# Side-chain chemistry of a minibinder against a stress-response A/B barrel protein

A surface that mixes exposed hydrophobic groups with charged ones poses a double problem: a binder must cover the former without stripping water from the latter and leaving them unpaired. The target here, a stress-response A/B barrel domain-containing protein from Bacteroidota, presents such a site to a helical minibinder of 78 residues. All structures and outcomes are computed, not measured, and real binding may differ.

Target sequence: MKRVIFLMLIALILSTTVQGQESKEEIQYYRVLAIKFKFGKADEGINRGMNLFKQALTDIGRENMVFQSESGPYDLLVFDPVSKDSPFQDDFRGDHFKAMIEIMGSEEALMKEIQEWSELVESQEIYYYKRIG

Starting binder sequence: SEEEKELERLYSFAQFYFPTDVMKELKKVMTPEELIEVFEELREVFKEGDPKKTSKLFKAIFKFLKKKNPKFTKIFAN

A model of the two together, with the target as the first chain:
């Protein structure tokens, strides 16, 4: 086991965290992905993302909300429903990754596509919000 | 170099999964070699597809960051 990962696991073990066994009132959390593409690259970036990231999500039976801006600092906002116990959607991240591999044909092709797609991006940020209305 | 290209590719991959503030903090407290190690493990855990291992890895990363900076976000401090 790599030393850094071992140290992180030790920190997790030493952190006595009692996860809530009891659900509080339903508070809907969202993972918000905010994307700004480089000038002139938005149409390409959106199309490639919908054909890979969104298509793979659909292929595993999951949903999110994708909004293209009419104004503001971002070109896309992606809202993924999440829970406090699984804020990174870790229950399906492996399935999604495998679905993306199926679309691209290999892991190598997927990693290359992700890199090429990211070259179209000016900024990509992830925030967490909770619904209060 | 090939090591630098590998790191850039892994960063592109990792940026989908970490909030902006988390990514910034990881870069402050880890060397490039350590970041490669963490991001490679993330990719391997995703390939395996075990939700328990995936959750454990994310939780370990955030507990580590909270230990280094106790003012970290509430949703990831639990």
């Amino acid at each position: 086991m790599k030393r850094v990962i071992f140290l992180m696991l030790i920190a997790l073990i030493l952190s006595t965290t009692v996860q809530g066994q009891e659900s509080k009132e339903e508070i809907q959390y969202y993972r918000v992905l905010a994307i700004k593409f480089k000038f002139g690259k938005a149409d390409e970036g959106i199309n490639r993302g919908m054909n890979l990231f969104k298509q793979a999500l659909t292929d595993i039976g999951r949903e999110n909300m994708v909004f293209q801006s009419e104004s503001g600092p971002y070109d896309l906002l992606v809202f993924d429903p999440v829970s406090k116990d699984s804020p990174f959607q870790d229950d399906f991240r492996g399935d999604h990754f495998k679905a993306m591999i199926e679309i691209m044909g290999s892991e190598e092709a997927l990693m290359k596509e992700i890199q090429e797609w990211s070259e179209l991006v000016e900024s990509q940020e992830i925030y967490y919000y909770k619904r209060i209305g | 170099s090939e090591e630098e290209k590998e790191l850039e590719r892994l960063y592109s991959f990792a940026q989908f999964y970490f909030p902006t503030d988390v990514m910034k903090e990881l870069k402050k407290v880890m060397t490039p070699e350590e970041l490669i190690e963490v991001f490679e493990e993330l990719r391997e855990v995703f390939k395996e597809g075990d939700p328990k291992k995936t959750s454990k890895l994310f939780k370990a990363i955030f507990k580590f960051l909270k230990k280094k900076n106790p003012k970290f976000t509430k949703i990831f401090a639990n």

Each candidate is made from, and compared with, the baseline, meaning the best design so far. Substitutions are carried forward only where stated.

## Helices 1, 3 and 4 against the target's helices and loop

The first candidate is E37Y+K47E, in helix 3. Binder Glu37 hydrogen-bonds to the backbone of target Arg3, while binder Lys47 lies against target Phe97 and forms a salt bridge with Glu107. The pair is predicted to be highly unfavorable for binding, and no reliable bound arrangement emerges. Charge reversal beside target Glu107 is a plausible cause, although the change at position 37 may contribute.

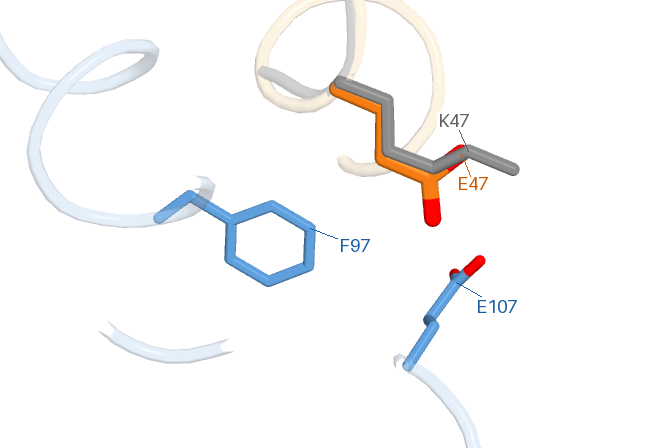
K47E is overlaid on the baseline pose near target Phe97 and Glu107, with the old side chain gray, the new one orange and target residues blue. Only one of the repeated predictions is pictured each time, with dashes for its possible hydrogen bonds; the description keeps to bonds found in a majority of the models.

Next, F13Y+F58V is examined. Binder Phe13, in helix 1, contacts target Phe97 and Met111, and binder Phe58, in helix 4, meets the target loop at Phe88 and Asp90. Predicted binding is diminished, and the binder's placement becomes uncertain. Either a hydroxyl in nonpolar surroundings or the loss of a large ring could be responsible.

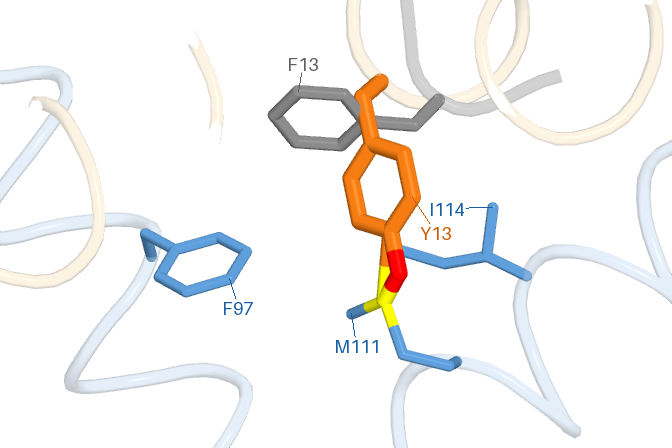
F13Y is shown with target Phe97, Met111 and Ile114.

T54K replaces a helix 4 threonine that rests against target Asp90. With it in place, modelled binding falls sharply, leaving no dependable picture of the complex. Although lysine might seem a natural partner for aspartate, its long, charged side chain probably cannot be accommodated here.

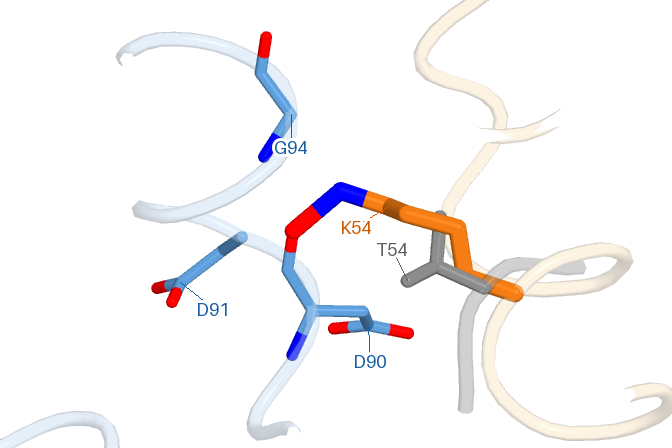
T54K is shown with target Asp90, Asp91 and Gly94.

F46L+T54I alters the same threonine together with binder Phe46, which lies against target Arg93 and Phe97 from helix 3. Predicted affinity goes up, and this candidate becomes the baseline. Leu46 keeps both partners, while Ile54 grazes target Gly94. Medium-sized aliphatic groups may fit this stretch better, but neither substitution can be credited alone.

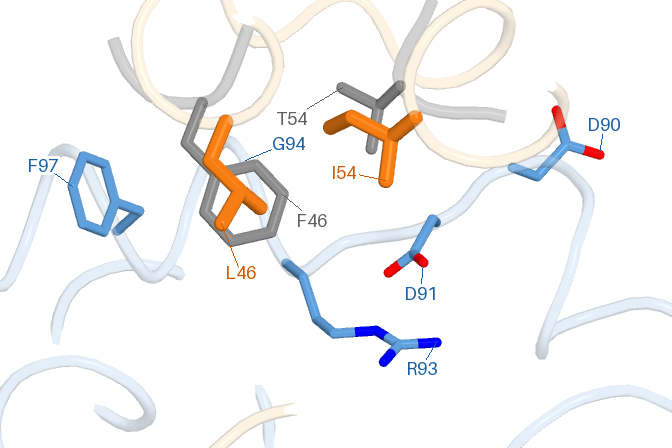
F46L+T54I is shown with target Asp90, Asp91, Arg93, Gly94 and Phe97.

It is R43D that is assessed next, replacing a helix 3 arginine that covers target Phe97 and Met111 and forms a salt bridge with Glu107. Expected binding is weaker than the baseline's. Asp43 brings a like charge close to target Glu107 and gives up the packing, and binder Arg9 also loses target Met111. Repulsion and shorter reach probably both matter.

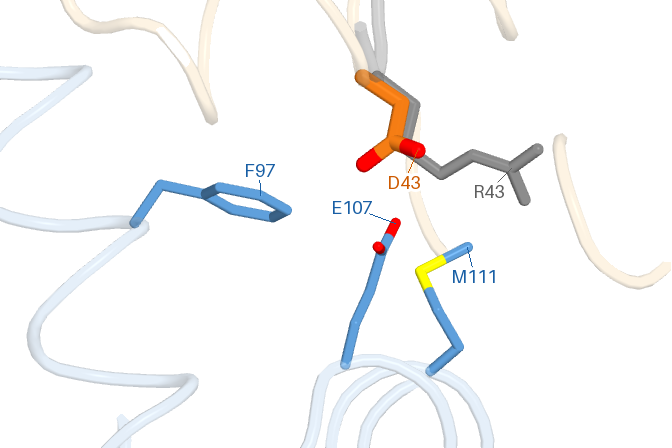
R43D is shown with target Phe97, Glu107 and Met111.

## The interface margins and the Phe88–Phe97 stretch

K56R exchanges a helix 4 lysine that has no persistent target contact. Computed affinity roughly matches the baseline. Arg56 likewise finds no partner, which may explain the indifference. Elsewhere, binder Pro19 and Thr20 gain contacts with the target strand, while binder Asp21 approaches the like charge of target Glu125 and binder Phe76 leaves target Phe88.

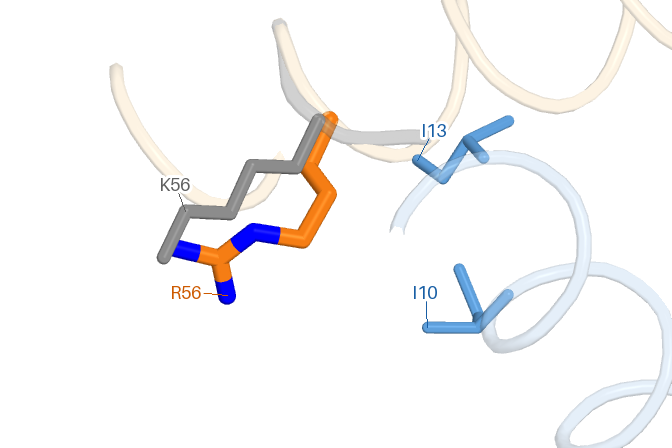
K56R is shown with target Ile10 and Ile13.

In T20V+A77S, binder Thr20 of helix 2 originally touches target Glu125, whereas Ala77, in a binder loop, has no regular partner. The pair is predicted to be neutral for binding. Val20 preserves the contact and Ser77 stays unengaged, suggesting that the threonine hydroxyl is dispensable.

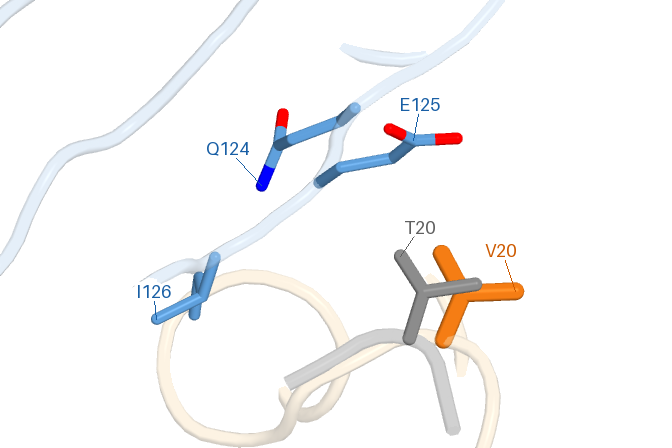
T20V is shown with target Gln124, Glu125 and Ile126.

Here S55Q+A60S is examined, at helix 4 positions that only brush target Asp90 and Leu12, respectively. Modelled binding is essentially unaffected. Gln55 makes glancing contact with target Asp85, and Ser60 makes no lasting contact. Such light interactions appear to contribute little.

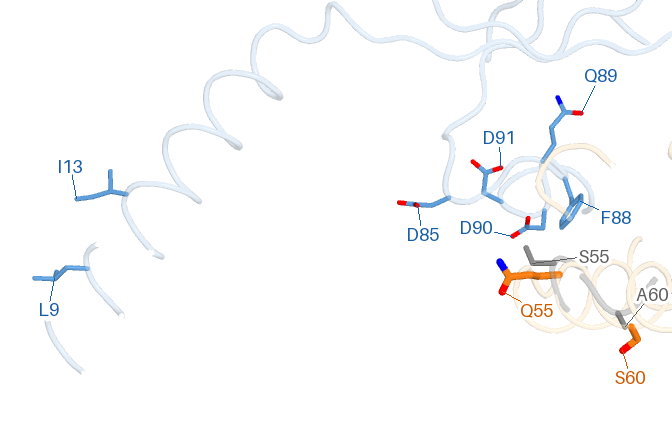
S55Q+A60S is shown with target residues including Leu9, Ile13, Asp85 and Asp90.

L46S+F58V shrinks binder Leu46, which meets target Arg93 and Phe97, and binder Phe58, which meets target Phe88. With both substitutions in place, predicted binding falls steeply, and the binder cannot be positioned reliably. Removing nonpolar surface from two patches at once is the likely cost, though the share of each is unknown.

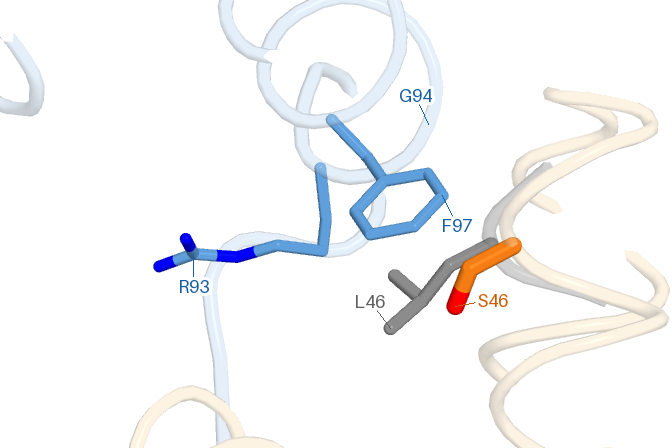
L46S is shown with target Arg93, Gly94 and Phe97.

## Helix 1 and the adjoining loop

E3M+S12A changes binder Glu3, which has no stable target contact, and binder Ser12, which skims target Ile114, Gln115 and Ser118. Computed affinity moves up, and both substitutions join the baseline. Met3 remains unengaged and Ala12 keeps the same faint contacts, while binder Arg9 loses interactions with target Met111 and Gln115, and binder Gln15 loses a hydrogen bond to target Gln124. The contacts do not explain the gain; alanine's greater helix propensity is one possibility.

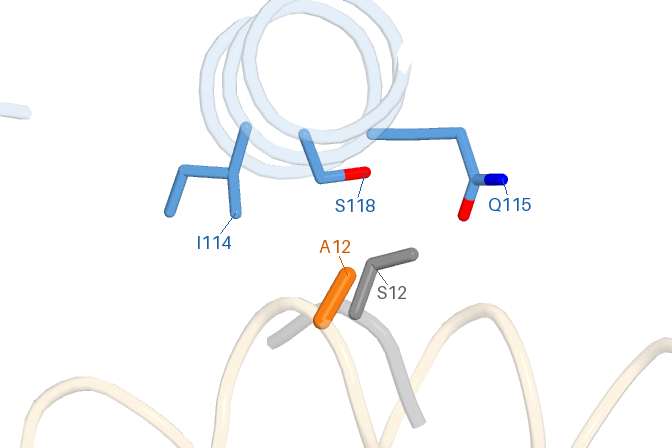
S12A is shown with target Ile114, Gln115 and Ser118.

The next candidate assessed is F16W. Binder Phe16 sits among target Phe53, Trp117 and Gln124, with a backbone hydrogen bond to target Arg31. Expected binding is on par with the baseline. Trp16 retains that bond and both aromatic partners, trading target Gln124 for Leu33, so the site seems to accept a larger ring without rewarding it.

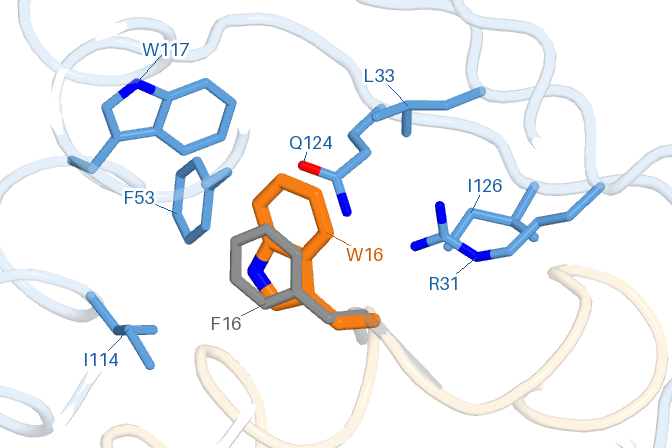
F16W is shown with target Arg31, Leu33, Phe53, Trp117 and Gln124, the old binder overlaid on the new pose.

F18E+I54K introduces charges at binder Phe18, a loop residue lightly touching target Ile126, and binder Ile54, which in this baseline rests against target Asp90. Predicted affinity is greatly decreased, and the new contacts cannot be assigned with confidence. Lysine at position 54 is already damaging alone in the T54K prediction, so it may suffice here, leaving the effect of Glu18 unresolved.

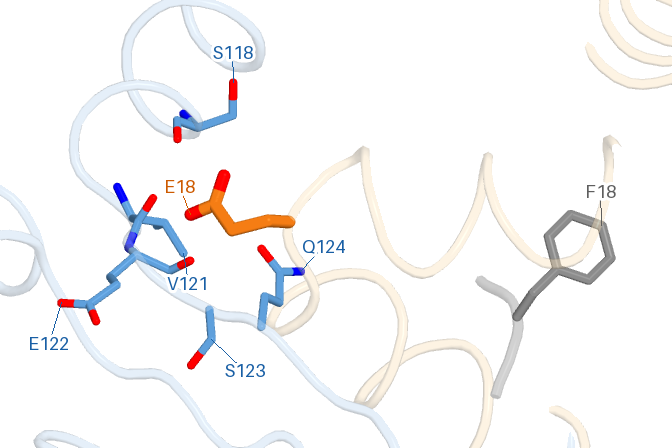
F18E is overlaid on the baseline pose near target Ser118, Val121, Glu122, Ser123 and Gln124.

## The contact faces of helices 3 and 4

R43Y+F58D replaces binder Arg43, with its packing against target Phe97 and Met111 and its salt bridge to Glu107, and binder Phe58, the partner of target Phe88. The combination is predicted to be strongly unfavorable. Tyr43 still covers Phe97 and Met111 and hydrogen-bonds to Glu107, Asp58 still meets Phe88, and binder Phe18 and Glu48 gain contacts. Contact alone is thus a poor guide: a carboxylate against a nonpolar ring, the lost salt bridge, or both probably outweigh these gains.

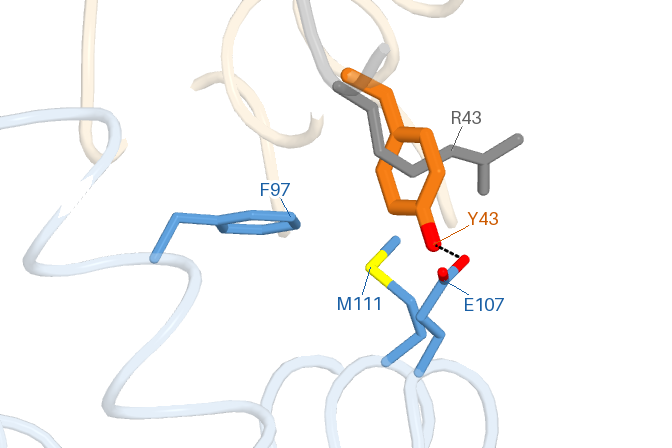
R43Y is shown with target Phe97, Glu107 and Met111.

L46N+P51T is examined next, where binder Leu46 contacts target Arg93 and Phe97 and binder Pro51 contacts target Asp91. Modelled binding is greatly diminished. Asn46 keeps only Phe97, and Thr51 hydrogen-bonds to the backbone of target Asp90. Distant contacts also shift, with binder Thr20 losing its backbone bond to target Ile126. A polar amide may suit position 46 poorly, or the proline may help shape the start of helix 4.

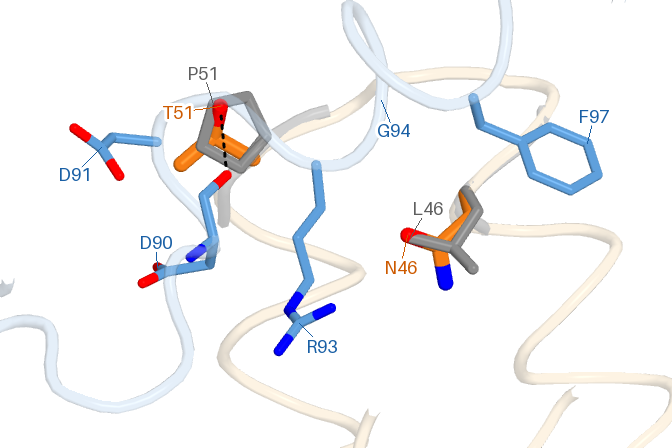
L46N+P51T is shown with target Asp90, Asp91, Arg93 and Phe97, the old binder overlaid on the new pose.

F58W enlarges the binder ring that lies against target Phe88. With it in place, predicted binding rises, and the substitution enters the baseline. Trp58 has the same partner, so the broader indole probably covers Phe88 more fully. This reading agrees with the poorer predictions for candidates carrying valine or aspartate here.

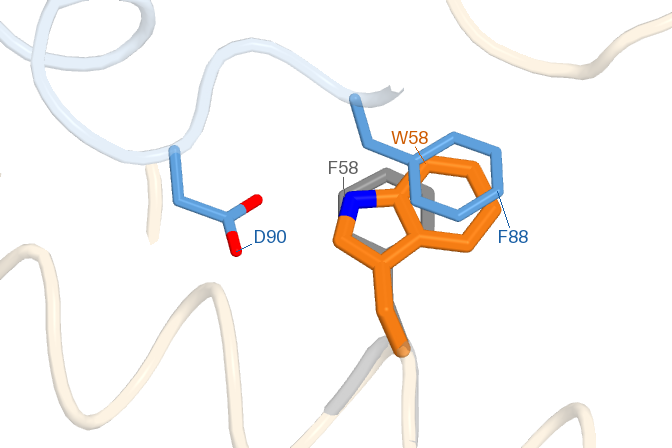
F58W is shown with target Phe88 and Asp90.

L46D+E48D alters binder Leu46, seated against target Arg93 and Phe97, and binder Glu48, which just reaches target Lys98. Computed affinity is sharply down, with no well-defined complex. Despite the nearby arginine, a carboxylate beside Phe97 is probably costly to desolvate. Every candidate with a polar residue at position 46 fares badly, although each carries a second substitution.

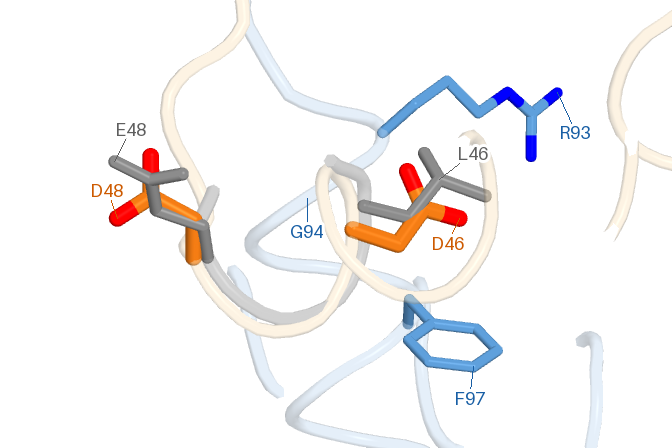
L46D+E48D is overlaid on the baseline pose near target Arg93, Gly94 and Phe97.

## The C-terminal half of helix 1

It is Y11F that is assessed here, removing a hydroxyl from a binder residue with no sustained target contact. Expected binding is comparable to the baseline's. Phe11 is equally unengaged, as would fit a position outside the interface.

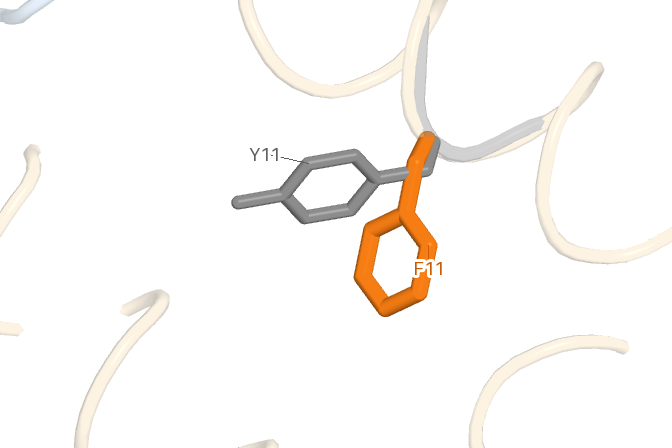
Y11F is shown with the old binder overlaid on the new pose and no target residue near enough to draw.

Q15R replaces a binder glutamine in marginal contact with target Gln124 and Ile126. Predicted affinity about matches the baseline. Arg15 settles against Gln124, and binder Glu41 gains a salt bridge with target Lys2. These polar contacts may offer little more than the interactions with water that they replace.

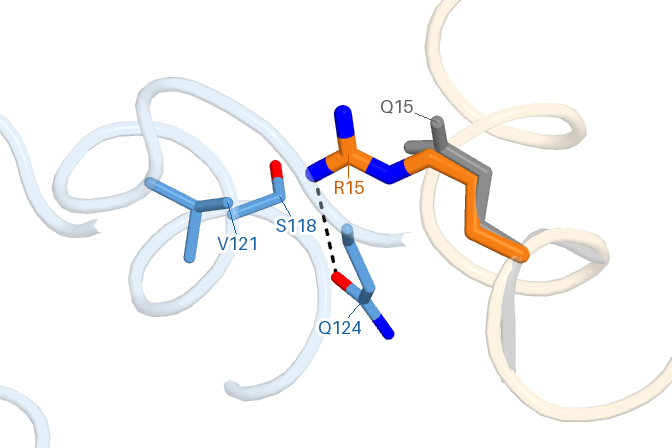
Q15R is shown with target Ser118, Val121 and Gln124, the old binder overlaid on the new pose.

Y17K+I54G changes binder Tyr17, which lies against target Arg93, and binder Ile54, which lies against target Asp90. The pair is predicted to be very unfavorable for binding, and the bound geometry is uncertain. Lysine could repel Arg93, while glycine removes a packing group and tends to destabilize helices; either could account for the loss.

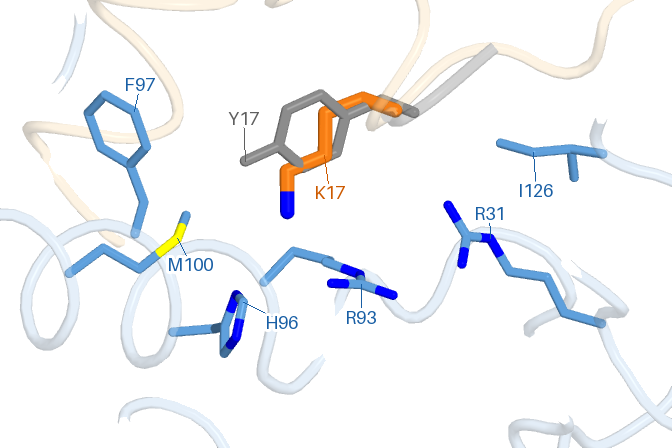
Y17K is overlaid on the baseline pose near target residues including Arg31, Arg93, His96 and Phe97.

## The interface as a whole

The best design carries E3M+S12A+F46L+T54I+F58W. It is predicted to bind far better than the starting design, and its interface is modelled with confidence.

Final binder sequence: SEMEKELERLYAFAQFYFPTDVMKELKKVMTPEELIEVFEELREVLKEGDPKKISKLWKAIFKFLKKKNPKFTKIFAN

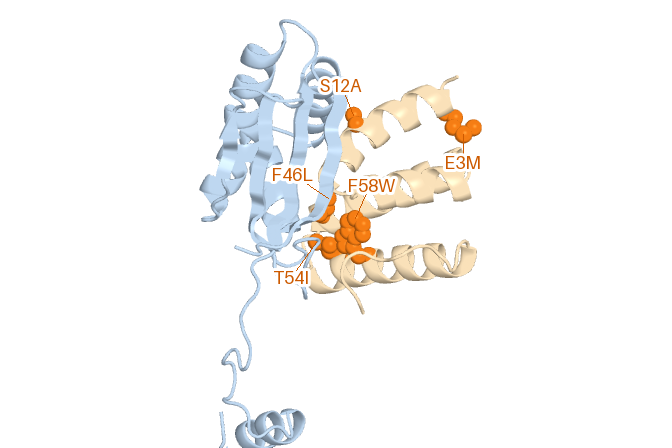
The final complex is shown with the target pale blue, the binder pale orange and the side chains that differ from the start as orange spheres.

The predictions favor nonpolar coverage of the target from Phe88 to Phe97. The clearest preference is for a large aromatic at binder position 58, with tryptophan the best of those tried against target Phe88. Leucine at 46, against target Arg93 and Phe97, and isoleucine at 54, beside target Asp90, are favored as a pair. Binder Arg43 and Lys47 appear well matched to the adjoining patch, laying their hydrocarbon stems over target Phe97 while pairing with target Glu107.

On helix 1, the favored design keeps Phe13 against target Phe97, Met111 and Ile114, and Tyr17 against target Arg93. Either phenylalanine or tryptophan serves at position 16, beside target Phe53 and Trp117, and binder Met3 and Ala12 help jointly for reasons that remain unclear. Binder Pro19, Phe62 and Phe76 complete the cover over target Pro87, Phe88 and Tyr128, but their preferences are untested. The substitutions tried at binder positions 11, 15, 20, 55, 56, 60 and 77 make little predicted difference.

The predictions disfavor lysine at binder position 54 and aspartate at 43, each tested alone. On the less direct evidence of paired substitutions, they also argue against an acid at 47, polar residues at 46, small or charged residues at 58, and glycine at 54 together with lysine at 17. Complementary charge thus appears useful around target Glu107, whereas beside target Asp90 and Arg93 the predictions favor uncharged side chains that pack well.